Nanobody design against a VapC family ribonuclease

The binder covers a mostly helical surface of the target, a VapC toxin family PIN domain ribonuclease from Acidobacteriota. Hydrophobic side chains lie there among charged and polar ones, with a short strand at one edge.

Target: MSSFVLDNSISAAWCFQDQSTDYTEAVLGSLIAGAEAIVPAIWKLELANALVVAERRKKIAPEKSARFLRDLQQFAISMDLDGLEYVFATVLEHARLYHRSVYDASYLELAHRRRLPLATKDEPLLQAAKTLGISAFQP

Starting nanobody: QVQLVESGGALVQPGGSLRLSCAASGFSPPIFLTRWYRQAPGKEREWVAGMVSIRDRTSYEDSVKGRFTISRDDARNTVYLQMNSLKPEDTAVYYCNVGKNGRYWGQGTQVTVSS

Predicted structure:
Amino acid sequence: MSSFVLDNSISAAWCFQDQSTDYTEAVLGSLIAGAEAIVPAIWKLELANALVVAERRKKIAPEKSARFLRDLQQFAISMDLDGLEYVFATVLEHARLYHRSVYDASYLELAHRRRLPLATKDEPLLQAAKTLGISAFQP
Amino acid sequence: QVQLVESGGALVQPGGSLRLSCAASGFSPPIFLTRWYRQAPGKEREWVAGMVSIRDRTSYEDSVKGRFTISRDDARNTVYLQMNSLKPEDTAVYYCNVGKNGRYWGQGTQVTVSS
Repeated sequence: MSSFVLDNSISAAWCFQDQSTDYTEAVLGSLIAGAEAIVPAIWKLELANALVVAERRKKIAPEKSARFLRDLQQFAISMDLDGLEYVFATVLEHARLYHRSVYDASYLELAHRRRLPLATKDEPLLQAAKTLGISAFQP
Repeated sequence: QVQLVESGGALVQPGGSLRLSCAASGFSPPIFLTRWYRQAPGKEREWVAGMVSIRDRTSYEDSVKGRFTISRDDARNTVYLQMNSLKPEDTAVYYCNVGKNGRYWGQGTQVTVSS
């Protein structure tokens, strides 16, 4: 059984075909095969926001958004709440150091603390992860 | 009450084909993620194939790619595993698996590939 930290750039790509890559599909294939994803609390807010923005732009119907969210619940995606304890400390510090949002830094903190690889399409986030000794998830 | 019933397992010669079915009932909402597993005697249960309704994506364990095809009939709430070019090493009890975090399992159907 493999575990990895799932960035929203990957999960959003499952909903929006124009964001799909071979990598995002391979990560989905890992979940289909029974891998476990771990996410910080911000992940739900980011995904919900991506859907709301897309709905306002008429890129997706609200019914399809609701179906997508319901379907995701069947995967082994677990939320890590321990990271909230470090938001005003490590997360904030890493956001400043790597010039990333605290939202992105929450993924770095989680992957670092849990010693898990990170699945993301965001190259600057991947570079920050590499500097912290966090590997990219290889499906 | 959620129920999964696998069927279609049989004795077949090497090179033959079988289609397994997994009939699901009692689910609300409809099934999104379905997996097939198999377990040979004395071995750990292993993942074989899976399917999600997100743009009908499928995934296969390497040893069955090109030989096995997972599909679904939403009207019948049934998932299928078409198995072609069967080999003796495919001999196992085959299980379907659905639900949140793979919670629900059928009782299995025996596939035996033997001369």

Numbering is sequential along each chain rather than by an antibody scheme. All structures and effects on binding here are computational predictions, not measurements. Every change is in the binder, and each mutant is compared with the baseline, the best design so far.

(1) Changing phenylalanine 32 to glutamine and leucine 33 to glycine makes the modelled interaction much weaker. These CDR1 residues originally share the target's Gln74 and Phe75, with Phe32 also against Asp71 and Leu33 against Ile32. The mutant has no reliable pose, possibly because it loses so much hydrophobic surface.

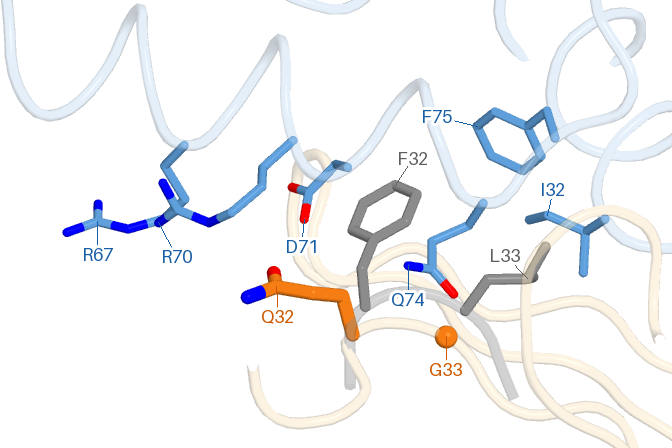
Phenylalanine 32 to glutamine and leucine 33 to glycine, with old side chains gray, new ones orange, and target residues including Ile32, Gln74 and Phe75 blue. Each close-up shows one of several predicted models, with close polar atoms joined by dashes; the text goes by what most predictions agree on, which may be fewer bonds.

(2) With arginine 35 to tyrosine, arginine 57 to glutamate and glycine 99 to arginine, computed binding drops sharply and the docking becomes uncertain. In the baseline, Arg35 hydrogen-bonds to the target backbone at Leu31 and Ile32, while Arg57 in CDR2 forms a salt bridge with Glu25. Glutamate could turn that attraction into repulsion.

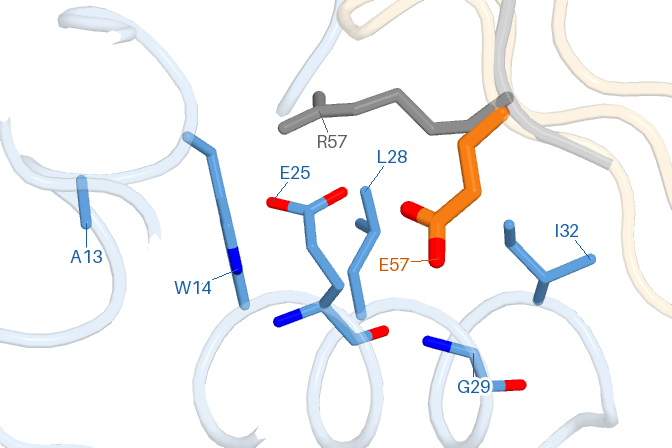
Arginine 57 to glutamate, overlaid on the baseline pose near target Glu25 and Leu28.

(3) Arginine 35 to asparagine, glycine 99 to glutamine and asparagine 101 to tryptophan are strongly disfavored by the calculation. No dependable complex emerges. Asparagine may be too short for Arg35's hydrogen bonds, and the larger CDR3 residues could disturb the backbone pairing of Asn101 with target Gln74.

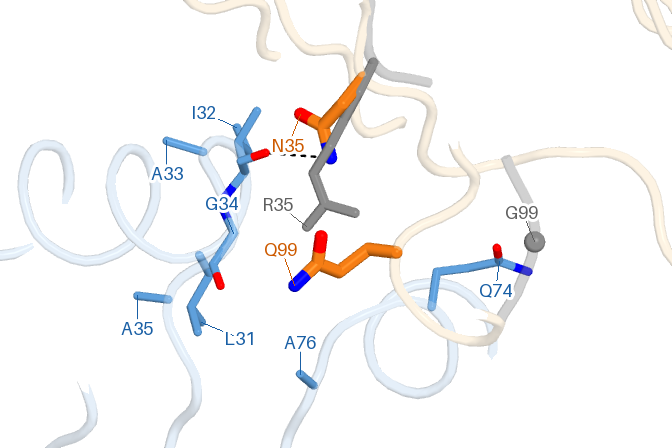
Arginine 35 to asparagine and glycine 99 to glutamine, with target Leu31, Ile32 and Gln74.

(4) Together, phenylalanine 32 to asparagine, arginine 35 to serine and lysine 100 to threonine are predicted to destabilize the complex greatly, leaving its arrangement unresolved. Lys100 only grazes the target, so losing the aromatic packing or the arginine's hydrogen bonds seems the likelier cause.

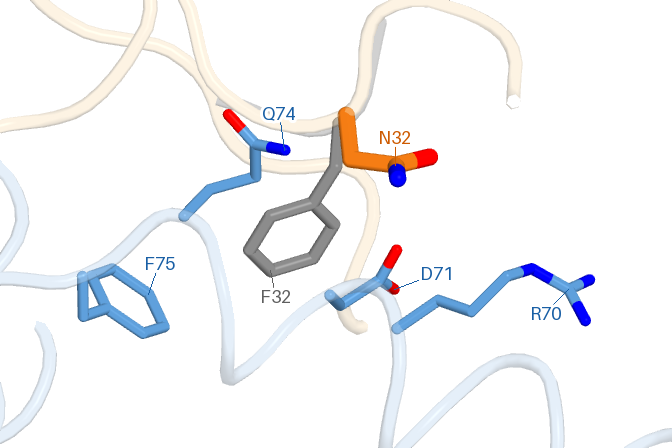
Phenylalanine 32 to asparagine beside target Asp71, Gln74 and Phe75.

(5) Proline 29 to alanine, glycine 50 to lysine and asparagine 101 to valine are expected to reduce affinity severely. Pro29 rests on target Arg70 in the baseline, and Gly50 just brushes target Ile32, where a lysine may not fit. Without a trustworthy pose, the cause stays open.

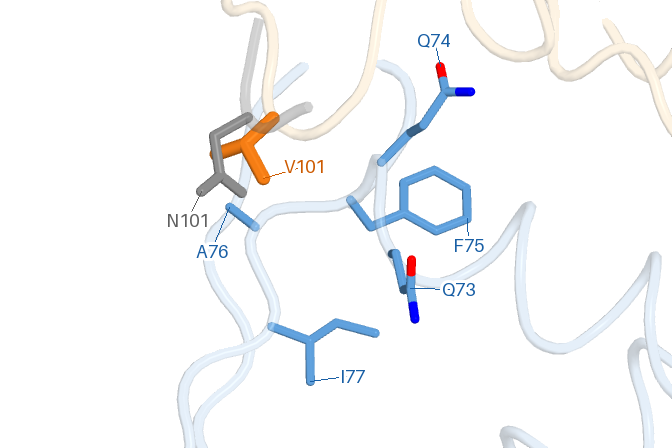
Asparagine 101 to valine, overlaid on the baseline pose near target Gln74 and Ala76.

(6) After arginine 35 to histidine, serine 53 to glycine and arginine 55 to aspartate, computed binding goes far down, with no clear placement. Besides replacing Arg35, this removes Arg55's hydrogen bond to the target's Trp14 backbone and its salt bridge with Glu25, an acid likely to repel aspartate.

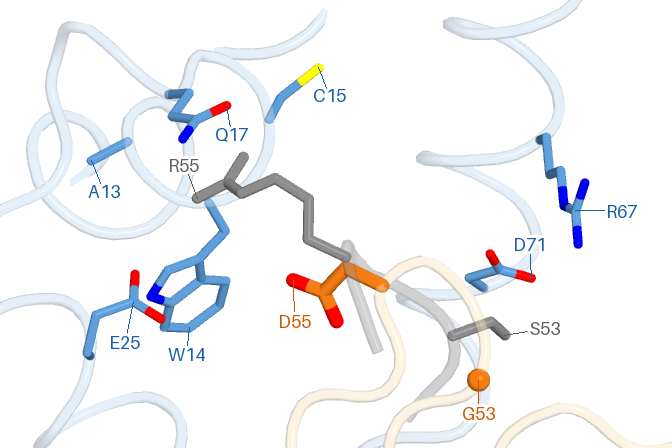
Arginine 55 to aspartate and serine 53 to glycine, overlaid on the baseline pose near target Trp14, Glu25 and Asp71.

(7) Valine 52 to phenylalanine with lysine 100 to glutamine leaves the modelled interaction far weaker. Phe52 keeps valine's target partners, Ile32 and Phe75, and adds Leu28 and Asp71, while position 100 stays marginal. The contacts do not explain the loss, though the ring may be too bulky.

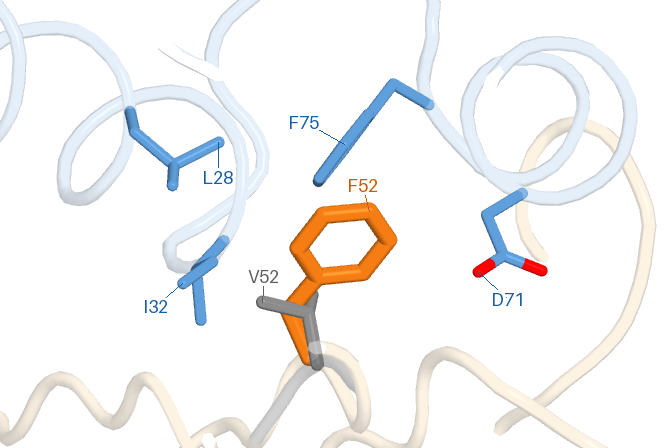
Valine 52 to phenylalanine among target Leu28, Ile32, Asp71 and Phe75.

(8) The calculation heavily disfavors glycine 50 to methionine, isoleucine 54 to glutamate and asparagine 101 to serine, and settles on no pose. Ile54 lies against target Phe68, a poor neighbour for a carboxylate, and methionine may crowd the space at position 50.

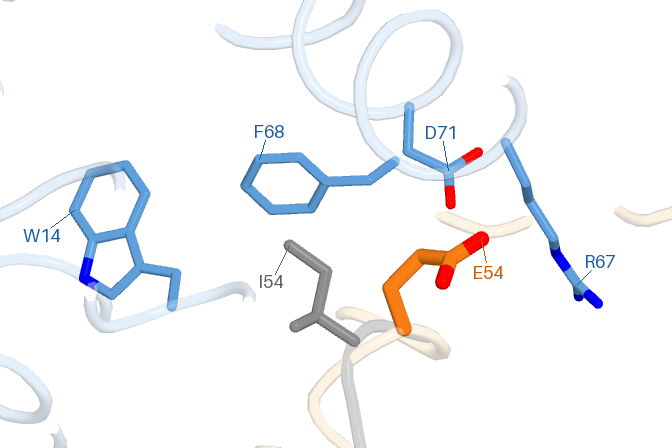
Isoleucine 54 to glutamate, overlaid on the baseline pose near target Phe68 and Asp71.

(9) Phenylalanine 32 to asparagine with isoleucine 54 to tyrosine is predicted to stabilize the complex, and becomes the baseline. Asn32 gives up target Phe75 but reaches Arg70 and hydrogen-bonds to Asp71. Tyr54 keeps target Phe68, adds Cys15, Lys64 and Arg67, and hydrogen-bonds to the Cys15 backbone and, through its own backbone, to Asp71. Since Asn32 is tolerated here, it probably does not explain mutant 4 alone.

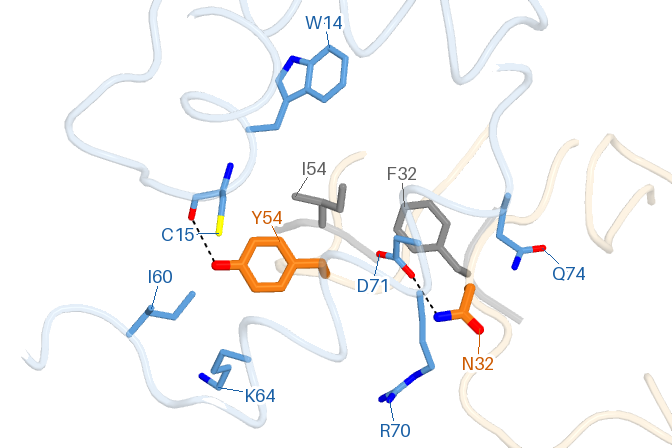
Isoleucine 54 to tyrosine and phenylalanine 32 to asparagine, with target Cys15, Lys64, Arg70 and Asp71.

(10) Computed binding goes down with asparagine 32 to aspartate, arginine 35 to serine, arginine 55 to glycine and lysine 100 to arginine. Asp32 gains a salt bridge to target Arg70 but puts negative charge beside Asp71. Ser35 and Gly55 lose the arginines' hydrogen bonds, and Arg100 packs against target Gln74 and Phe75 without Lys100's backbone bond to Gln74.

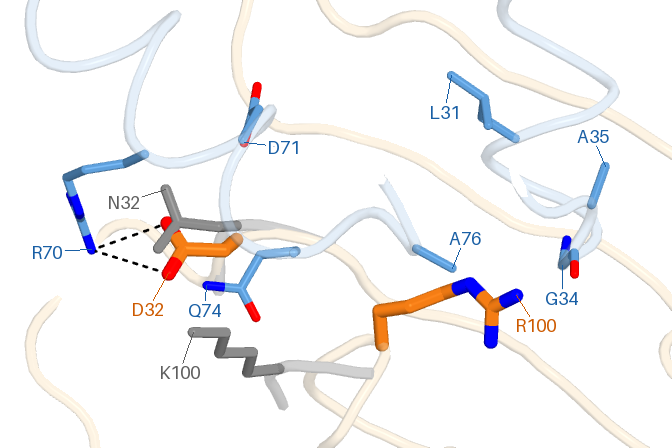
Asparagine 32 to aspartate and lysine 100 to arginine, with target Arg70, Asp71 and Gln74.

(11) Glycine 50 to serine plus asparagine 101 to arginine is expected to reduce affinity greatly. Both original residues make only glancing contact in this baseline, and the mutant cannot be placed with confidence. Even a small side chain may be awkward at position 50.

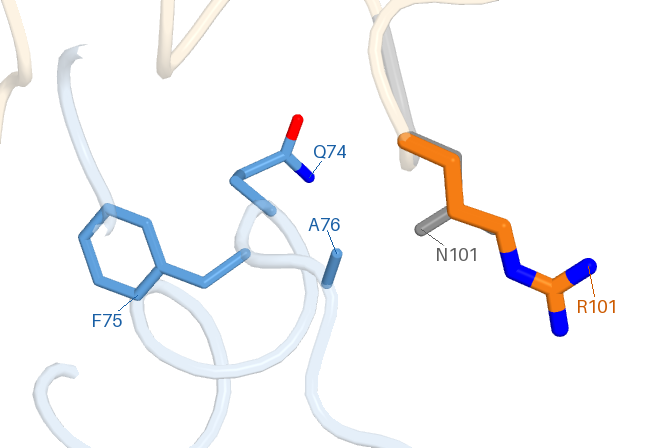
Asparagine 101 to arginine near target Gln74, Phe75 and Ala76.

(12) With serine 28 to threonine, asparagine 32 to arginine, valine 52 to isoleucine and asparagine 101 to arginine, the modelled interaction gets stronger, and all four carry forward. Thr28 makes no lasting contact. Arg32 forms a salt bridge with target Asp71 despite nearby Arg70, and Ile52 adds Gln74 to valine's contacts. Arg101 pairs backbones with target Gln74, lies on Ala76, and hydrogen-bonds to Ser78 and the Ile77 backbone. No single change can take the credit, but suspicion in mutant 11 now falls on Ser50.

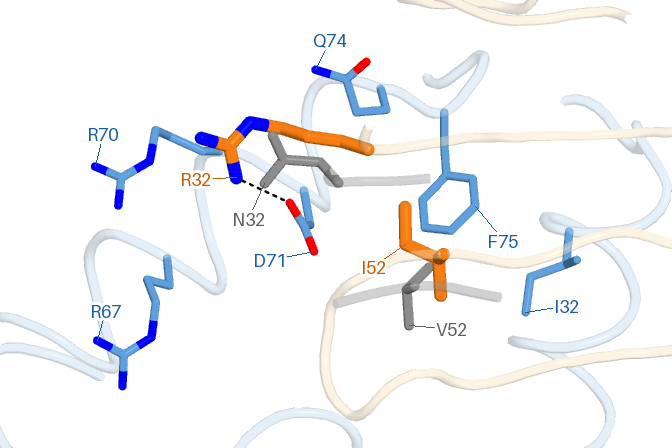
Asparagine 32 to arginine and valine 52 to isoleucine, with target Ile32, Arg70, Asp71 and Phe75.

(13) Methionine 51 to tyrosine, isoleucine 52 to tyrosine, tyrosine 54 to methionine and arginine 101 to histidine are predicted to destabilize the complex badly. No convincing pose remains. A ring again occupies position 52, methionine replaces the tyrosine against target Lys64 and Phe68, and histidine probably cannot match arginine's reach to the strand.

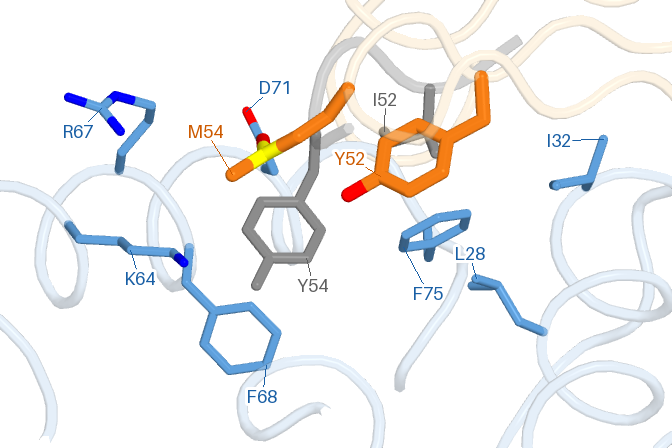
Isoleucine 52 to tyrosine and tyrosine 54 to methionine, with target Ile32, Lys64, Phe68 and Phe75.

(14) Threonine 34 to alanine, serine 53 to arginine and arginine 55 to glycine are favored by the calculation and make the new baseline. Position 34 has no steady contact either way, and Arg55 by now only skims target Gln17, so it seems dispensable. Arg53 bonds to target Asp71 through its backbone, replacing serine's hydrogen bond, while Arg57 shifts a hydrogen bond from the target's Glu25 backbone to that of Trp14. These small rearrangements do not clearly explain the gain.

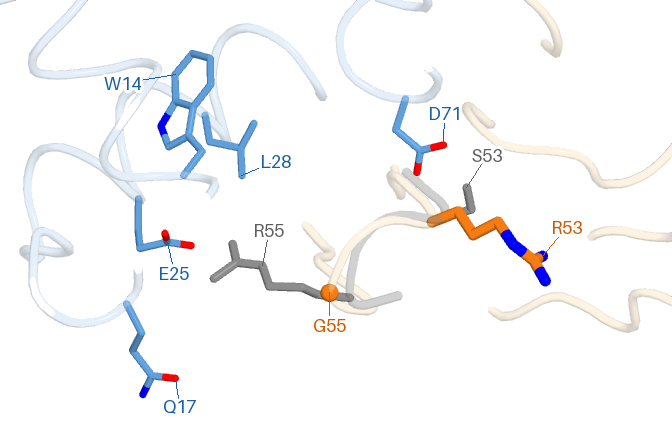
Arginine 55 to glycine and serine 53 to arginine, with target Trp14, Gln17 and Asp71.

(15) Isoleucine 52 to leucine, arginine 53 to histidine and serine 59 to tyrosine are expected to reduce affinity, so the baseline stands. Leu52 trades target Ile32 and Gln74 for Leu28, and His53 loses the bond to Asp71. Tyr59 adds packing on target Glu25 and Leu28 and hydrogen bonds to Glu25, apparently without compensating.

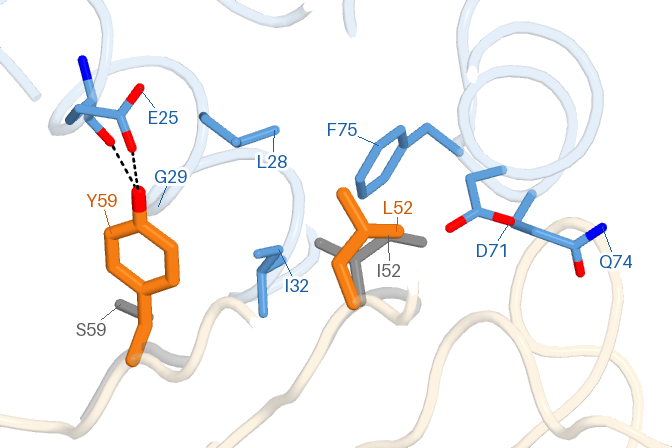
Isoleucine 52 to leucine and serine 59 to tyrosine, with target Glu25, Leu28, Ile32 and Phe75.

The best design is mutant 14, which includes the changes retained from mutants 9 and 12. Its interface is confidently modelled, and its predicted binding is far stronger than at the start.

Final nanobody: QVQLVESGGALVQPGGSLRLSCAASGFTPPIRLARWYRQAPGKEREWVAGMIRYGDRTSYEDSVKGRFTISRDDARNTVYLQMNSLKPEDTAVYYCNVGKRGRYWGQGTQVTVSS

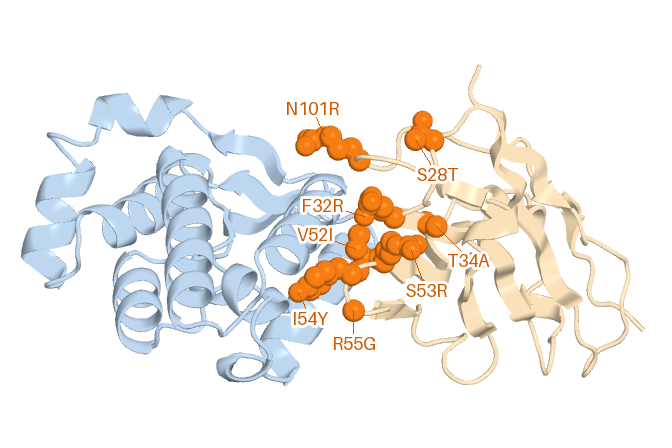
The final complex, with the target pale blue, the binder pale orange, and side chains that differ from the start as orange spheres.

The predictions favor hydrophobic cover for the target's Ile32 and Phe75, supplied by binder Leu33, Trp47 and a beta-branched residue at 52, with Tyr54 against target Phe68. Around that core they favor long, basic side chains: Arg35 for the target backbone at Leu31 and Ile32, Arg57 for Glu25, Arg32 for Asp71, and Arg101 for the strand at Ile77. Binder positions 53 and 54 add backbone bonds to target Asp71, as 100 and 101 do to Gln74.

The calculations argue against replacing binder Arg35 or Gly50, placing an aromatic ring at 52, or putting acids near target Glu25 and Asp71. Because every mutant combines changes, these preferences are inferences from recurring patterns.